A Minibinder Against Bacterial Gluconokinase

The target was gluconokinase from Bacteria, the enzyme that phosphorylates gluconate; the chain shown may be one domain of it. The binder was a minibinder of 81 residues, built from three strands and two helices. The complexes described here are models, and every effect on binding is a computed estimate that no experiment has yet tested.

Target sequence: MGVSGSGKSTVGALLAARLGVDYAEGDEFHPPANVAKMSAGIPLTDADRTPWLDLIATWLTAHRERGGVVSCSALKRSYRDRLRAAAPEAFFLHLAADRAELMARMTGRAGHFMPASLLDSQLAALEPLTVEEKGTTLDATRAPAELVDEALGALV
Starting binder sequence: QSAYEEEPLEKWEAENGVVYVLRLRRGDKVEEVPYYEAPEETEEQKELRELFEKLKNAENEEEFQRLKKEYMRKFRSLYIQ

In silico complex, binder last:
């Protein structure tokens, strides 16, 4: 999990390859209505995200025995709780970065200050992993290969 | 072969167009896809619309699913990312 620009898809795909398991891009699970709404510039509600989270949960259940990695912007605890209800052994890898580092990546995009407002919105919605949640938080500023090595160590 | 028949289920007004959720039906097969309608289309939007027409005219389920995957990826690239 992580905000936009955190590297969750890159790290997720590498981790799946190292484990020899399937990888899924979580944003591709959005139903057509969510995709249409987002393309119109309309924010999704928690109700809109329910079918999206349920599709991800179904994928996780189907990969319970063989294993799998899914990238997901499950920023809120309630979203993680829904996924965990379907996949109780799910391990959450949070790729975290300082606001300053993420803002530095956003310089040079012309025409919109949306990167700053989008980033602040995502950071405001972010609920960090709690001590009772199975998972770990890693520094997203590190190289993807190093993040994968750390993730593998945390899973043992 | 007959093309999939389309039926709009929902619509959303965007700043530069209208976005539909379209139901595509052929016999007992039903699929839903987003469709962005703009009053003036860029070349990329025209390419996406041409891909949508190929999707409606898919000859079999395997071709339909392949074209749908391609269509959805291009749609998200143009309008979401």
């Amino acid at each position: 999990m992580g905000v936009s620009g955190s590297g969750k898809s890159t790290v997720g795909a590498l981790l799946a390859a190292r484990l020899g398991v399937d990888y899924a891009e979580g944003d591709e699970f959005h139903p057509p209505a969510n995709v249409a709404k987002m393309s119109a510039g309309i924010p999704l509600t928690d109700a809109d995200r329910t079918p999206w989270l349920d599709l991800i949960a179904t994928w996780l259940t189907a990969h319970r025995e063989r294993g799998g990695v899914v990238s997901c912007s499950a920023l809120k605890r309630s979203y993680r709780d829904r996924l965990r209800a379907a996949a109780p052994e799910a391990f959450f890898l949070h790729l975290a970065a300082d606001r300053a580092e993420l803002m530095a990546r956003m310089t040079g995009r012309a025409g919109h200050f949306m990167p700053a407002s989008l980033l602040d919105s995502q950071l405001a919605a972010l609920e960090p992993l709690t001590v009772e949640e199975k998972g770990t938080t890693l520094d997203a500023t590190r190289a993807p290969a190093e993040l994968v090595d750390e993730a593998l160590g945390a899973l043992v | 072969q007959s093309a999939y028949e389309e039926e709009p289920l929902e619509k959303w007004e965007a700043e530069n167009g209208v976005v539909y959720v379209l139901r595509l039906r052929r016999g007992d097969k039903v699929e839903e896809v987003p469709y962005y309608e703009a009053p003036e289309e860029t070349e990329e939007q025209k390419e996406l619309r041409e891909l949508f027409e190929k999707l409606k005219n898919a000859e079999n389920e395997e071709e339909f699913q392949r074209l749908k995957k391609e269509y959805m990826r291009k749609f998200r690239s143009l309008y979401i990312q």

The starting binder covered a stretch of the target running from Glu28 through Pro32, Ala33, Val35, Ala36, Lys37, Met38, Ser39 and Ala40 to Ile42. Most of this surface is small or greasy, with an acid at one edge and a lysine in the middle. On the binder's strands, Trp12 lay against Ala36, Lys37 and Ile42, Ala14 against Ala40, Val19 against Ala36 and Ala40, and Val21 against Pro32 and Ala33. Glu32 touched Pro32, Pro34 touched Val35 and Ala36, and Tyr36 touched Ser39. From the second helix, Met72 and Phe75 reached Val35, Phe75 and Tyr79 reached Ser39, Ile80 covered Met38 and Ser39, and Arg76 formed a salt bridge with Glu28. Each round below altered the best design so far, which at the outset was this starting binder.

The first round combined Val19Thr + Glu32Lys + Phe75Met, two replacements on strands and one on the second helix. Carrying them, the binder was predicted to attach to the target less firmly, so the starting binder was kept. Val19 had rested on target Ala36 and Ala40, Glu32 on Pro32, and Phe75 on Val35 and Ser39. The variant's model was too uncertain for new contacts to be read. One possible reason is that threonine put a polar group against two alanines, but the three replacements cannot be separated.

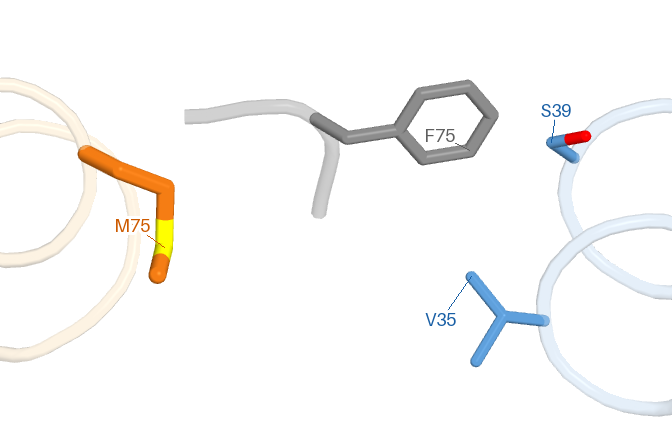
The Phe75Met replacement laid onto the earlier design's pose, with the old side chain gray, the new one orange, and target residues Val35 and Ser39 blue. Only one of the repeated predictions is pictured each time, with dashes for its possible hydrogen bonds; the discussion ignores those that don't recur across predictions.

The next round tried Glu10Met + Val19Ile + Phe75Glu. One would expect this variant, compared with the best design so far, to bind the target more weakly, and it was set aside. Glu10, on the first strand, had made only slight contact with target Ala33, whereas Val19 and Phe75 were well buried against Ala36, Ala40, Val35 and Ser39. No dependable arrangement emerged for the new side chains. The likeliest burden was Phe75Glu, which exchanged an aromatic ring beside Val35 for a negative charge, though this is an inference from a mixed set.

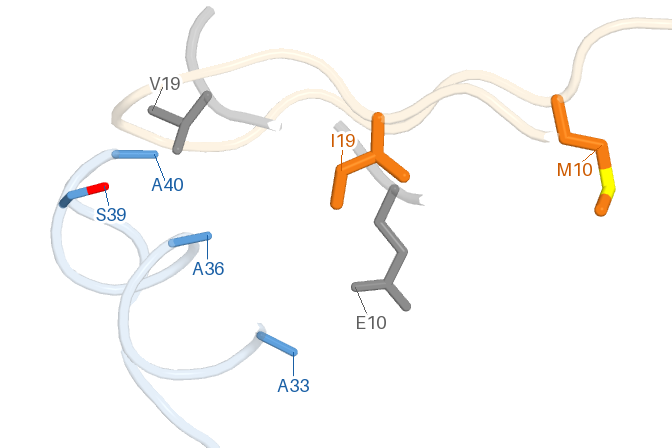
Val19Ile and Glu10Met laid onto the earlier design's pose, near target residues Ala33, Ala36, Ser39 and Ala40.

Glu10Asp + Met72Ser followed, one on the first strand and one on the second helix. The predicted verdict was an equivalent binder, about level with the best design so far, which therefore stayed in place. Asp10 lost the slight touch on target Ala33, while Ser72 gave up Met72's contact with Val35 and gained a hydrogen bond to Glu28. The binder also settled in a different pose. The new polar contact may have offset the lost greasy one, but with the whole pose changed that is only a suggestion.

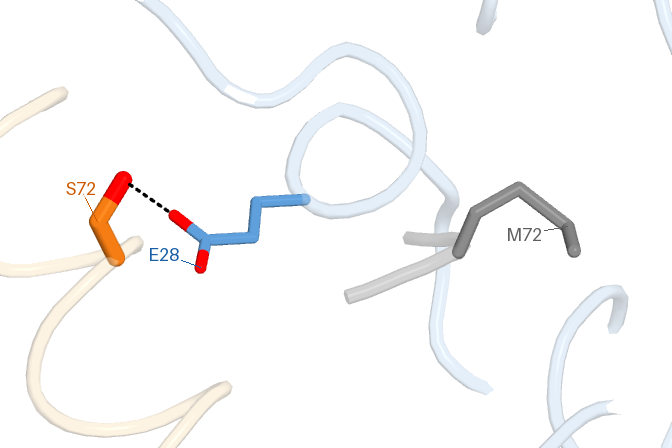
Met72Ser, with the old binder laid onto the new pose, beside target residue Glu28.

The round after that joined Ala14Leu + Phe75Leu + Ile80Gly. Against the target, this variant was likely to be far worse than the best design so far, and none of it was carried forward. Ala14 had sat on target Ala40, Phe75 on Val35 and Ser39, and Ile80 on Met38 and Ser39. The altered complex could not be modeled with confidence. Glycine has no side chain with which to cover Met38, which probably contributed, alongside whatever the two leucines did.

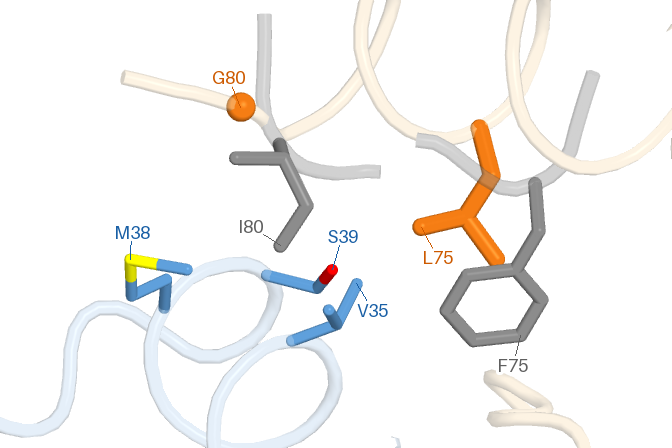
Ile80Gly and Phe75Leu near target residues Val35, Met38 and Ser39.

Next came Glu10Arg + Ile80Gln. Once this variant was adopted, the binder was predicted to hold the target much more loosely, and the starting binder remained the reference. Glu10 had been a marginal neighbor of target Ala33, but Ile80 had covered Met38 and Ser39. Where the new residues would lie was left unresolved. Glutamine is polar where isoleucine was greasy, a plausible cost beside Met38, although Glu10Arg also reversed a charge.

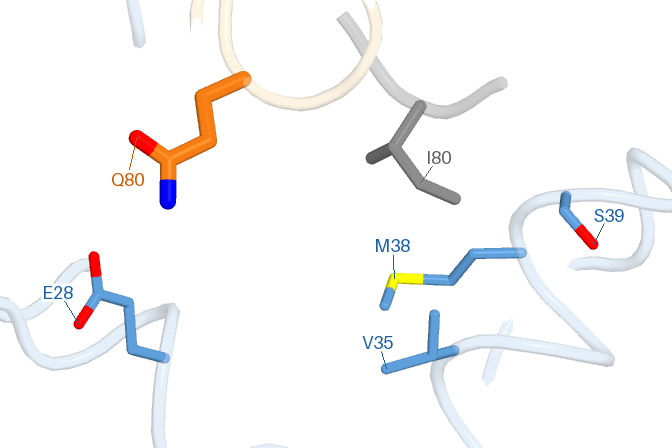
Ile80Gln laid onto the earlier design's pose, near target residues Glu28, Val35, Met38 and Ser39.

Glu10Tyr + Val19Tyr placed two aromatic residues on neighboring strands. Carrying them, the binder was expected to attach far less firmly, and both were dropped. Glu10 had grazed target Ala33, and Val19 had fitted against Ala36 and Ala40. The model gave no trustworthy contacts for either tyrosine. Tyrosine is much larger than valine, so crowding at position 19 is a reasonable guess, not a demonstrated cause.

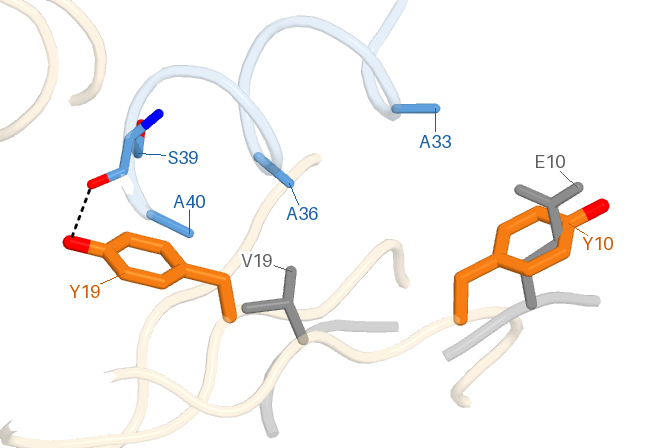
Val19Tyr and Glu10Tyr near target residues Ala33, Ala36, Ser39 and Ala40.

Another round paired Glu13Phe on the first strand with Pro34Val on the third. One would expect this variant to bind the target more weakly than the best design so far, which was left unchanged. Glu13 had only brushed target Ala40, while Pro34 had lain on Val35 and Ala36. The variant yielded no clear interface. Valine is itself greasy, so the old contacts alone do not explain the decline, and the share owed to Glu13Phe is unknown.

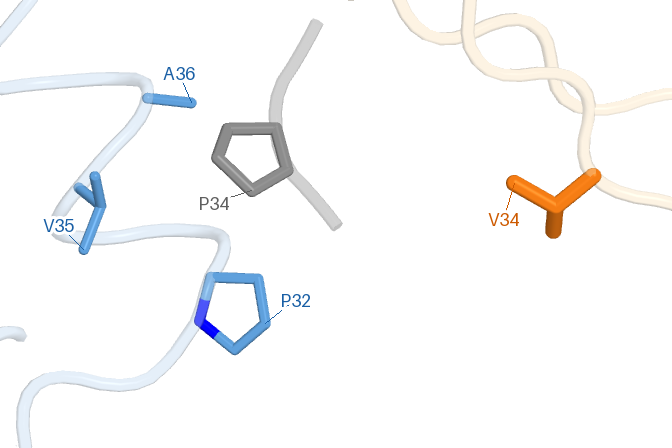
Pro34Val laid onto the earlier design's pose, near target residues Pro32, Val35 and Ala36.

Glu10Leu + Glu13Arg + Tyr79Glu changed two strand positions and one on the second helix. The predicted verdict was a severely impaired binder, and the starting design was retained. Glu10 and Glu13 had been at the fringe, near target Ala33 and Ala40, while Tyr79 had rested on Ser39. The new complex was not defined well enough to read. Tyr79Glu removed an aromatic ring and added a charge, which may have hurt, but all three replacements altered charge or polarity together.

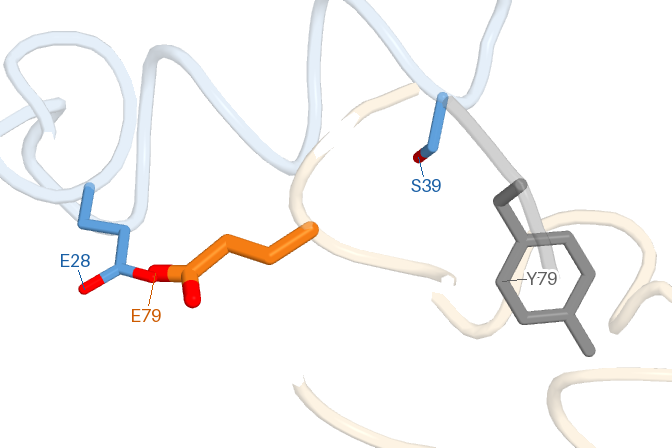
Tyr79Glu laid onto the earlier design's pose, near target residues Glu28 and Ser39.

Val19Leu + Val33Met + Ile80Trp introduced larger greasy side chains at three places. Against the target, this variant was likely to be much worse than the best design so far, and it was not kept. Val19 had met target Ala36 and Ala40, Val33 had lightly touched Pro32, and Ile80 had covered Met38 and Ser39. None of the replacements could be placed reliably. Since greasiness was preserved, excess size is the simplest inference, with tryptophan the largest addition.

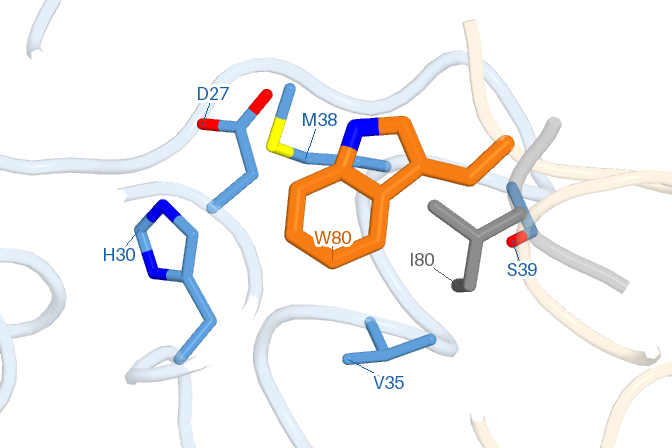
Ile80Trp near target residues Asp27, His30, Val35, Met38 and Ser39.

Val33Tyr + Phe75Arg + Arg76Asn came next, with two neighboring replacements on the second helix. Once this variant was adopted, the binder was predicted to bind the target more loosely, so the changes were discarded. Val33 had been a minor neighbor of target Pro32, Phe75 had lain on Val35 and Ser39, and Arg76 had held Glu28 through a salt bridge. The modeled interface was too unsettled to show what replaced them. A charged arginine is a poor substitute for phenylalanine beside Val35, though it was not tested alone.

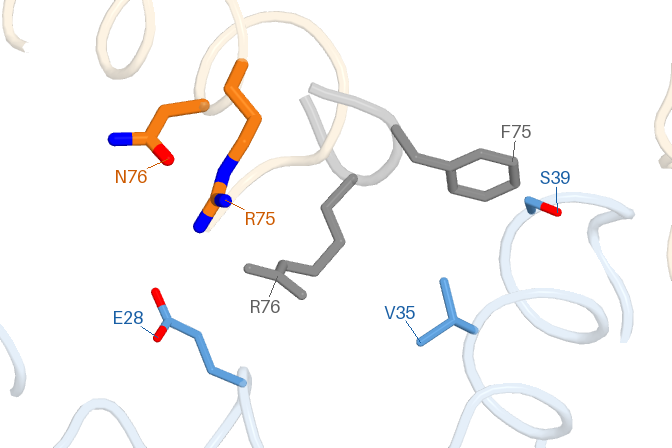
Phe75Arg and Arg76Asn laid onto the earlier design's pose, near target residues Glu28, Val35 and Ser39.

Trp12Ile + Ala14Met + Val21Phe altered three strand residues that faced the target. Carrying them, the binder was predicted to attach far less firmly, and the starting binder stayed in place. Trp12 had covered target Ala36, Lys37 and Ile42, Ala14 had met Ala40, and Val21 had met Pro32 and Ala33. Nothing firm could be said of the new contacts. All three newcomers are greasy, so changes in size and the loss of the ring at position 12 are the likelier troubles.

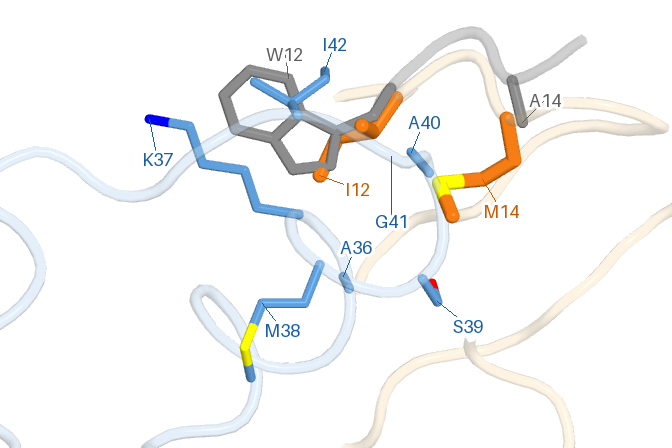
Trp12Ile and Ala14Met laid onto the earlier design's pose, near target residues Ala36 to Ile42.

Glu10Gly + Phe75Ile + Tyr79Glu returned to familiar positions. One would expect this variant to bind the target far more weakly than the best design so far, and it was rejected. Phe75 and Tyr79 had both rested on target Ser39, Phe75 also on Val35, and Glu10 had barely reached Ala33. The altered interface remained unclear. Two aromatic rings were lost from the helix at once, a probable though unisolated cause.

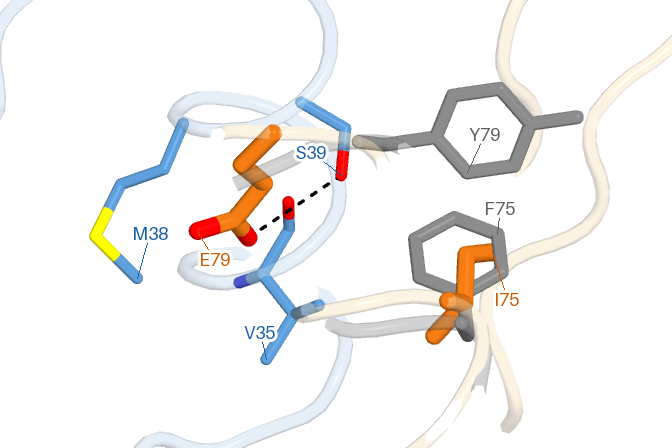
Tyr79Glu and Phe75Ile near target residues Val35, Met38 and Ser39.

Val21Pro + Pro34Tyr + Arg76Lys was the following combination. The predicted verdict was a badly impaired binder, and the starting design was again kept. Val21 had lain on target Pro32 and Ala33, Pro34 on Val35 and Ala36, and Arg76 had paired with Glu28. The model offered no reliable replacements for these contacts. Lysine keeps the positive charge, so charge loss is not the explanation; the much larger tyrosine at position 34 may have been a poor fit, but the contacts do not settle the matter.

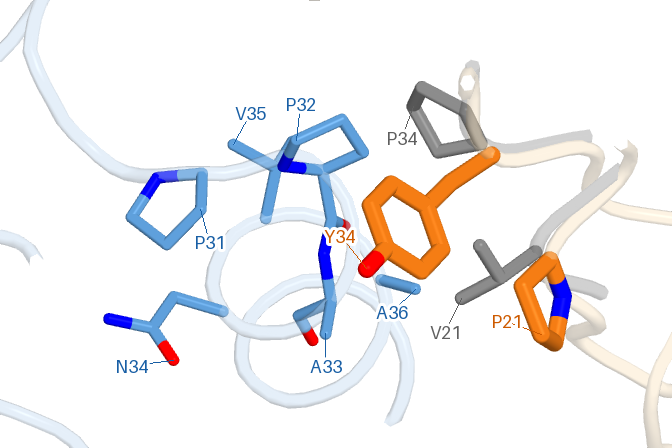
Pro34Tyr and Val21Pro laid onto the earlier design's pose, near target residues Pro31 to Ala36.

Ala3Pro + Trp12Phe combined a loop residue with a strand residue. Against the target, this variant was likely to be better than the best design so far, and both replacements were carried forward. Position 3 had no steady contact with the target before or after. Phe12 kept the contacts of Trp12 with target Ala36, Lys37 and Ile42. The smaller ring may simply have fitted there more easily, but the contact pattern did not change, and Ala3Pro cannot be excluded as a contributor.

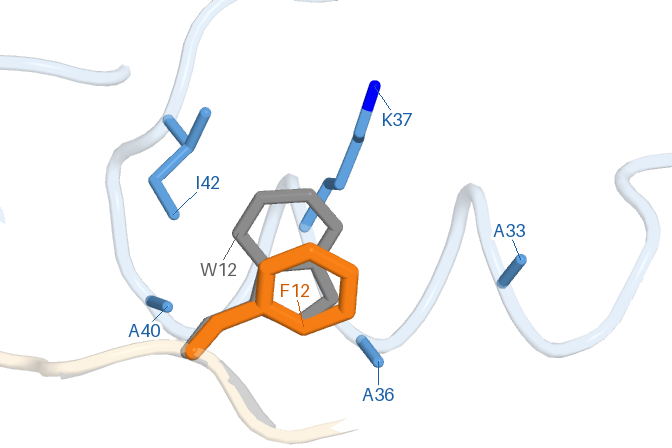
Trp12Phe, with the old binder laid onto the new pose, near target residues Ala33, Ala36, Lys37, Ala40 and Ile42.

From this new reference, the next round made Phe12Arg + Phe75Ile + Ile80Ser. Once this variant was adopted, the binder was predicted to hold the target much more loosely, so Pro3 and Phe12 were retained. Phe12 had covered target Ala36, Lys37 and Ile42, Phe75 had met Val35 and Ser39, and Ile80 had met Val35, Met38 and Ser39. No convincing new interface appeared. Arginine at position 12 would bring positive charge toward target Lys37, a likely penalty, though two greasy helix contacts were altered as well.

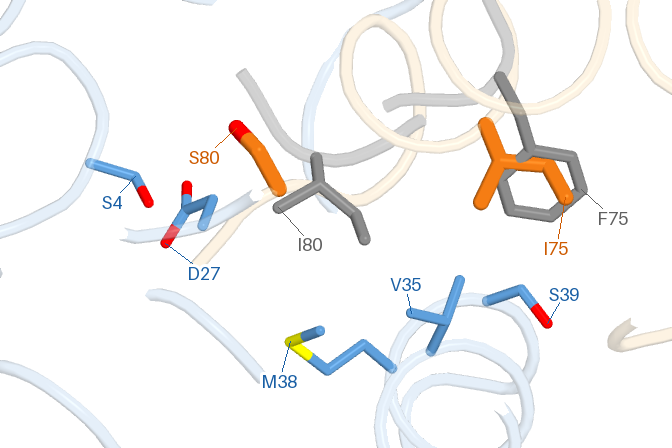
Ile80Ser and Phe75Ile near target residues Ser4, Asp27, Val35, Met38 and Ser39.

Glu10Pro + Phe12Tyr then changed two residues of the first strand. Carrying them, the binder was predicted to attach less firmly, and Phe12 was kept. Tyr12 still touched target Ala36, Lys37 and Ile42, but Pro10 no longer reached Ala33, and the binder's Tyr36 lost its contact with Ser39. That last loss may account for part of the decline; which replacement caused it is not known.

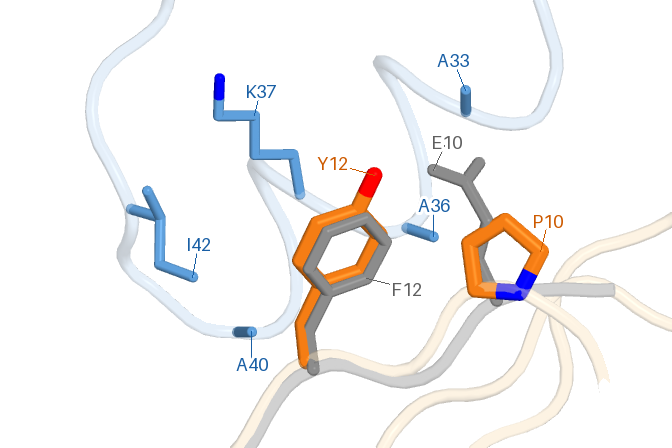
Phe12Tyr and Glu10Pro, with the old binder laid onto the new pose, near target residues Ala33, Ala36, Lys37, Ala40 and Ile42.

Val19Ser + Arg76His altered the second strand and the second helix. One would expect this variant to bind the target far more weakly than the best design so far, which stood unchanged. Val19 had covered target Ala36 and Ala40, and Arg76 had been bound to Glu28. The new model left both positions undefined. Serine is smaller and more polar than valine, so weaker cover over the alanines is plausible, with the part played by histidine unresolved.

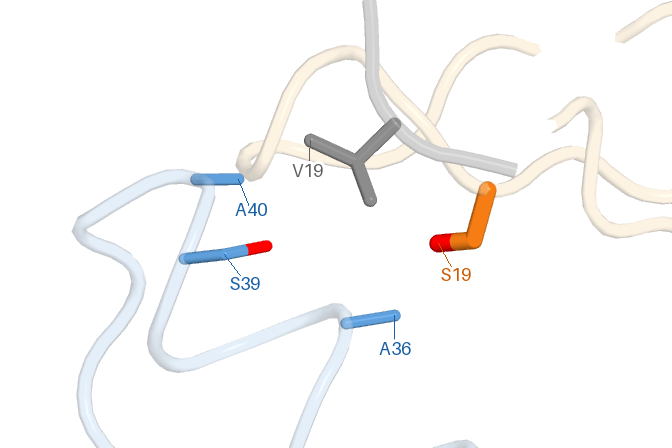
Val19Ser laid onto the earlier design's pose, near target residues Ala36, Ser39 and Ala40.

Glu6Thr + Pro39Lys + Arg76Ile changed a strand residue, a loop residue and a helix residue. The predicted verdict was a greatly improved binder, and all three were adopted. Positions 6 and 39 had no steady target contact before or after. Arg76 had held Glu28 by a salt bridge; Ile76 instead lay against target Asp27 and Glu28, while the binder's Arg73 took up a salt bridge with Glu28 and Glu44 came to rest on Gly111. The acid thus kept a positive partner, which may explain why losing Arg76 was tolerated. The size of the gain cannot be assigned to any one replacement.

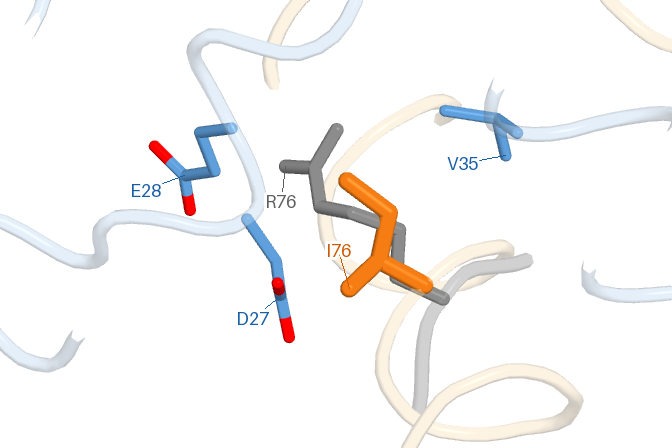
Arg76Ile near target residues Asp27, Glu28 and Val35.

This last variant was the best design overall, predicted to bind far better than the starting binder. It carried Ala3Pro, Glu6Thr, Trp12Phe, Pro39Lys and Arg76Ile.

Final binder sequence: QSPYETEPLEKFEAENGVVYVLRLRRGDKVEEVPYYEAKEETEEQKELRELFEKLKNAENEEEFQRLKKEYMRKFISLYIQ

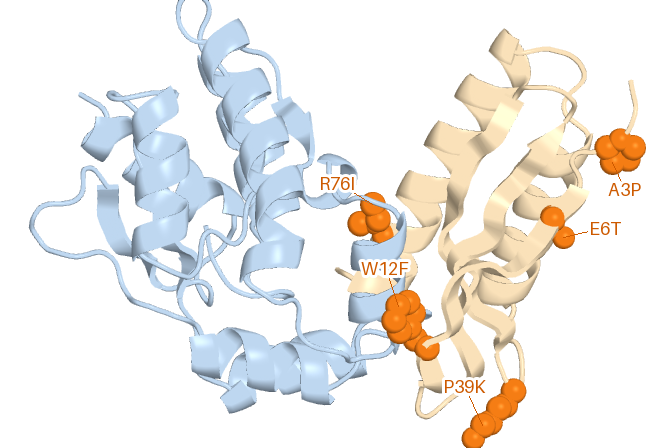
The whole final complex, with the target pale blue, the binder pale orange, and the side chains that differ from the start shown as orange spheres.

In its model, the strands kept their cover over the target from Pro32 to Ile42, and the binder also met a second region, the loop around Gly111 and Phe113. Thr42, Gln45, Leu78 and Tyr79 touched Phe113, and the backbone of Leu78 formed a hydrogen bond with that residue's backbone. The backbones of Ser77, Ile80 and Gln81 formed hydrogen bonds to His112, Ser4 and Arg109, and Gln81 also bonded to Glu25 and Asp27.

The predictions favor a binder that presents a compact, mostly greasy face to this target. At position 12, an aromatic side chain suits the patch formed by Ala36, Lys37 and Ile42. Phenylalanine was present in the best design, while isoleucine, arginine and tyrosine appeared only in weaker variants, always with other changes. At position 19, valine is the safe choice over Ala36 and Ala40: threonine, serine, isoleucine, leucine and tyrosine all came in losing combinations. Ala14, Val21 and Pro34 are also best left alone on present evidence, though none was tested by itself.

On the second helix, Phe75 and Ile80 cover Val35, Met38 and Ser39, and every combination that altered either one was predicted to be weaker. Tyr79 belongs with them, since both rounds that put glutamate there fared much worse. Position 72 seems more forgiving, as serine there came with an equal outcome. Glu28 calls for a positive partner, but that partner need not be residue 76: the best model used Arg73 and placed isoleucine at 76, whereas asparagine, lysine and histidine at 76 accompanied losses. What to avoid, then, is charge or strong polarity against the greasy patch, and oversized side chains over its alanines. These are leanings drawn from combined replacements, and single changes, followed by measurement, would be needed to confirm them.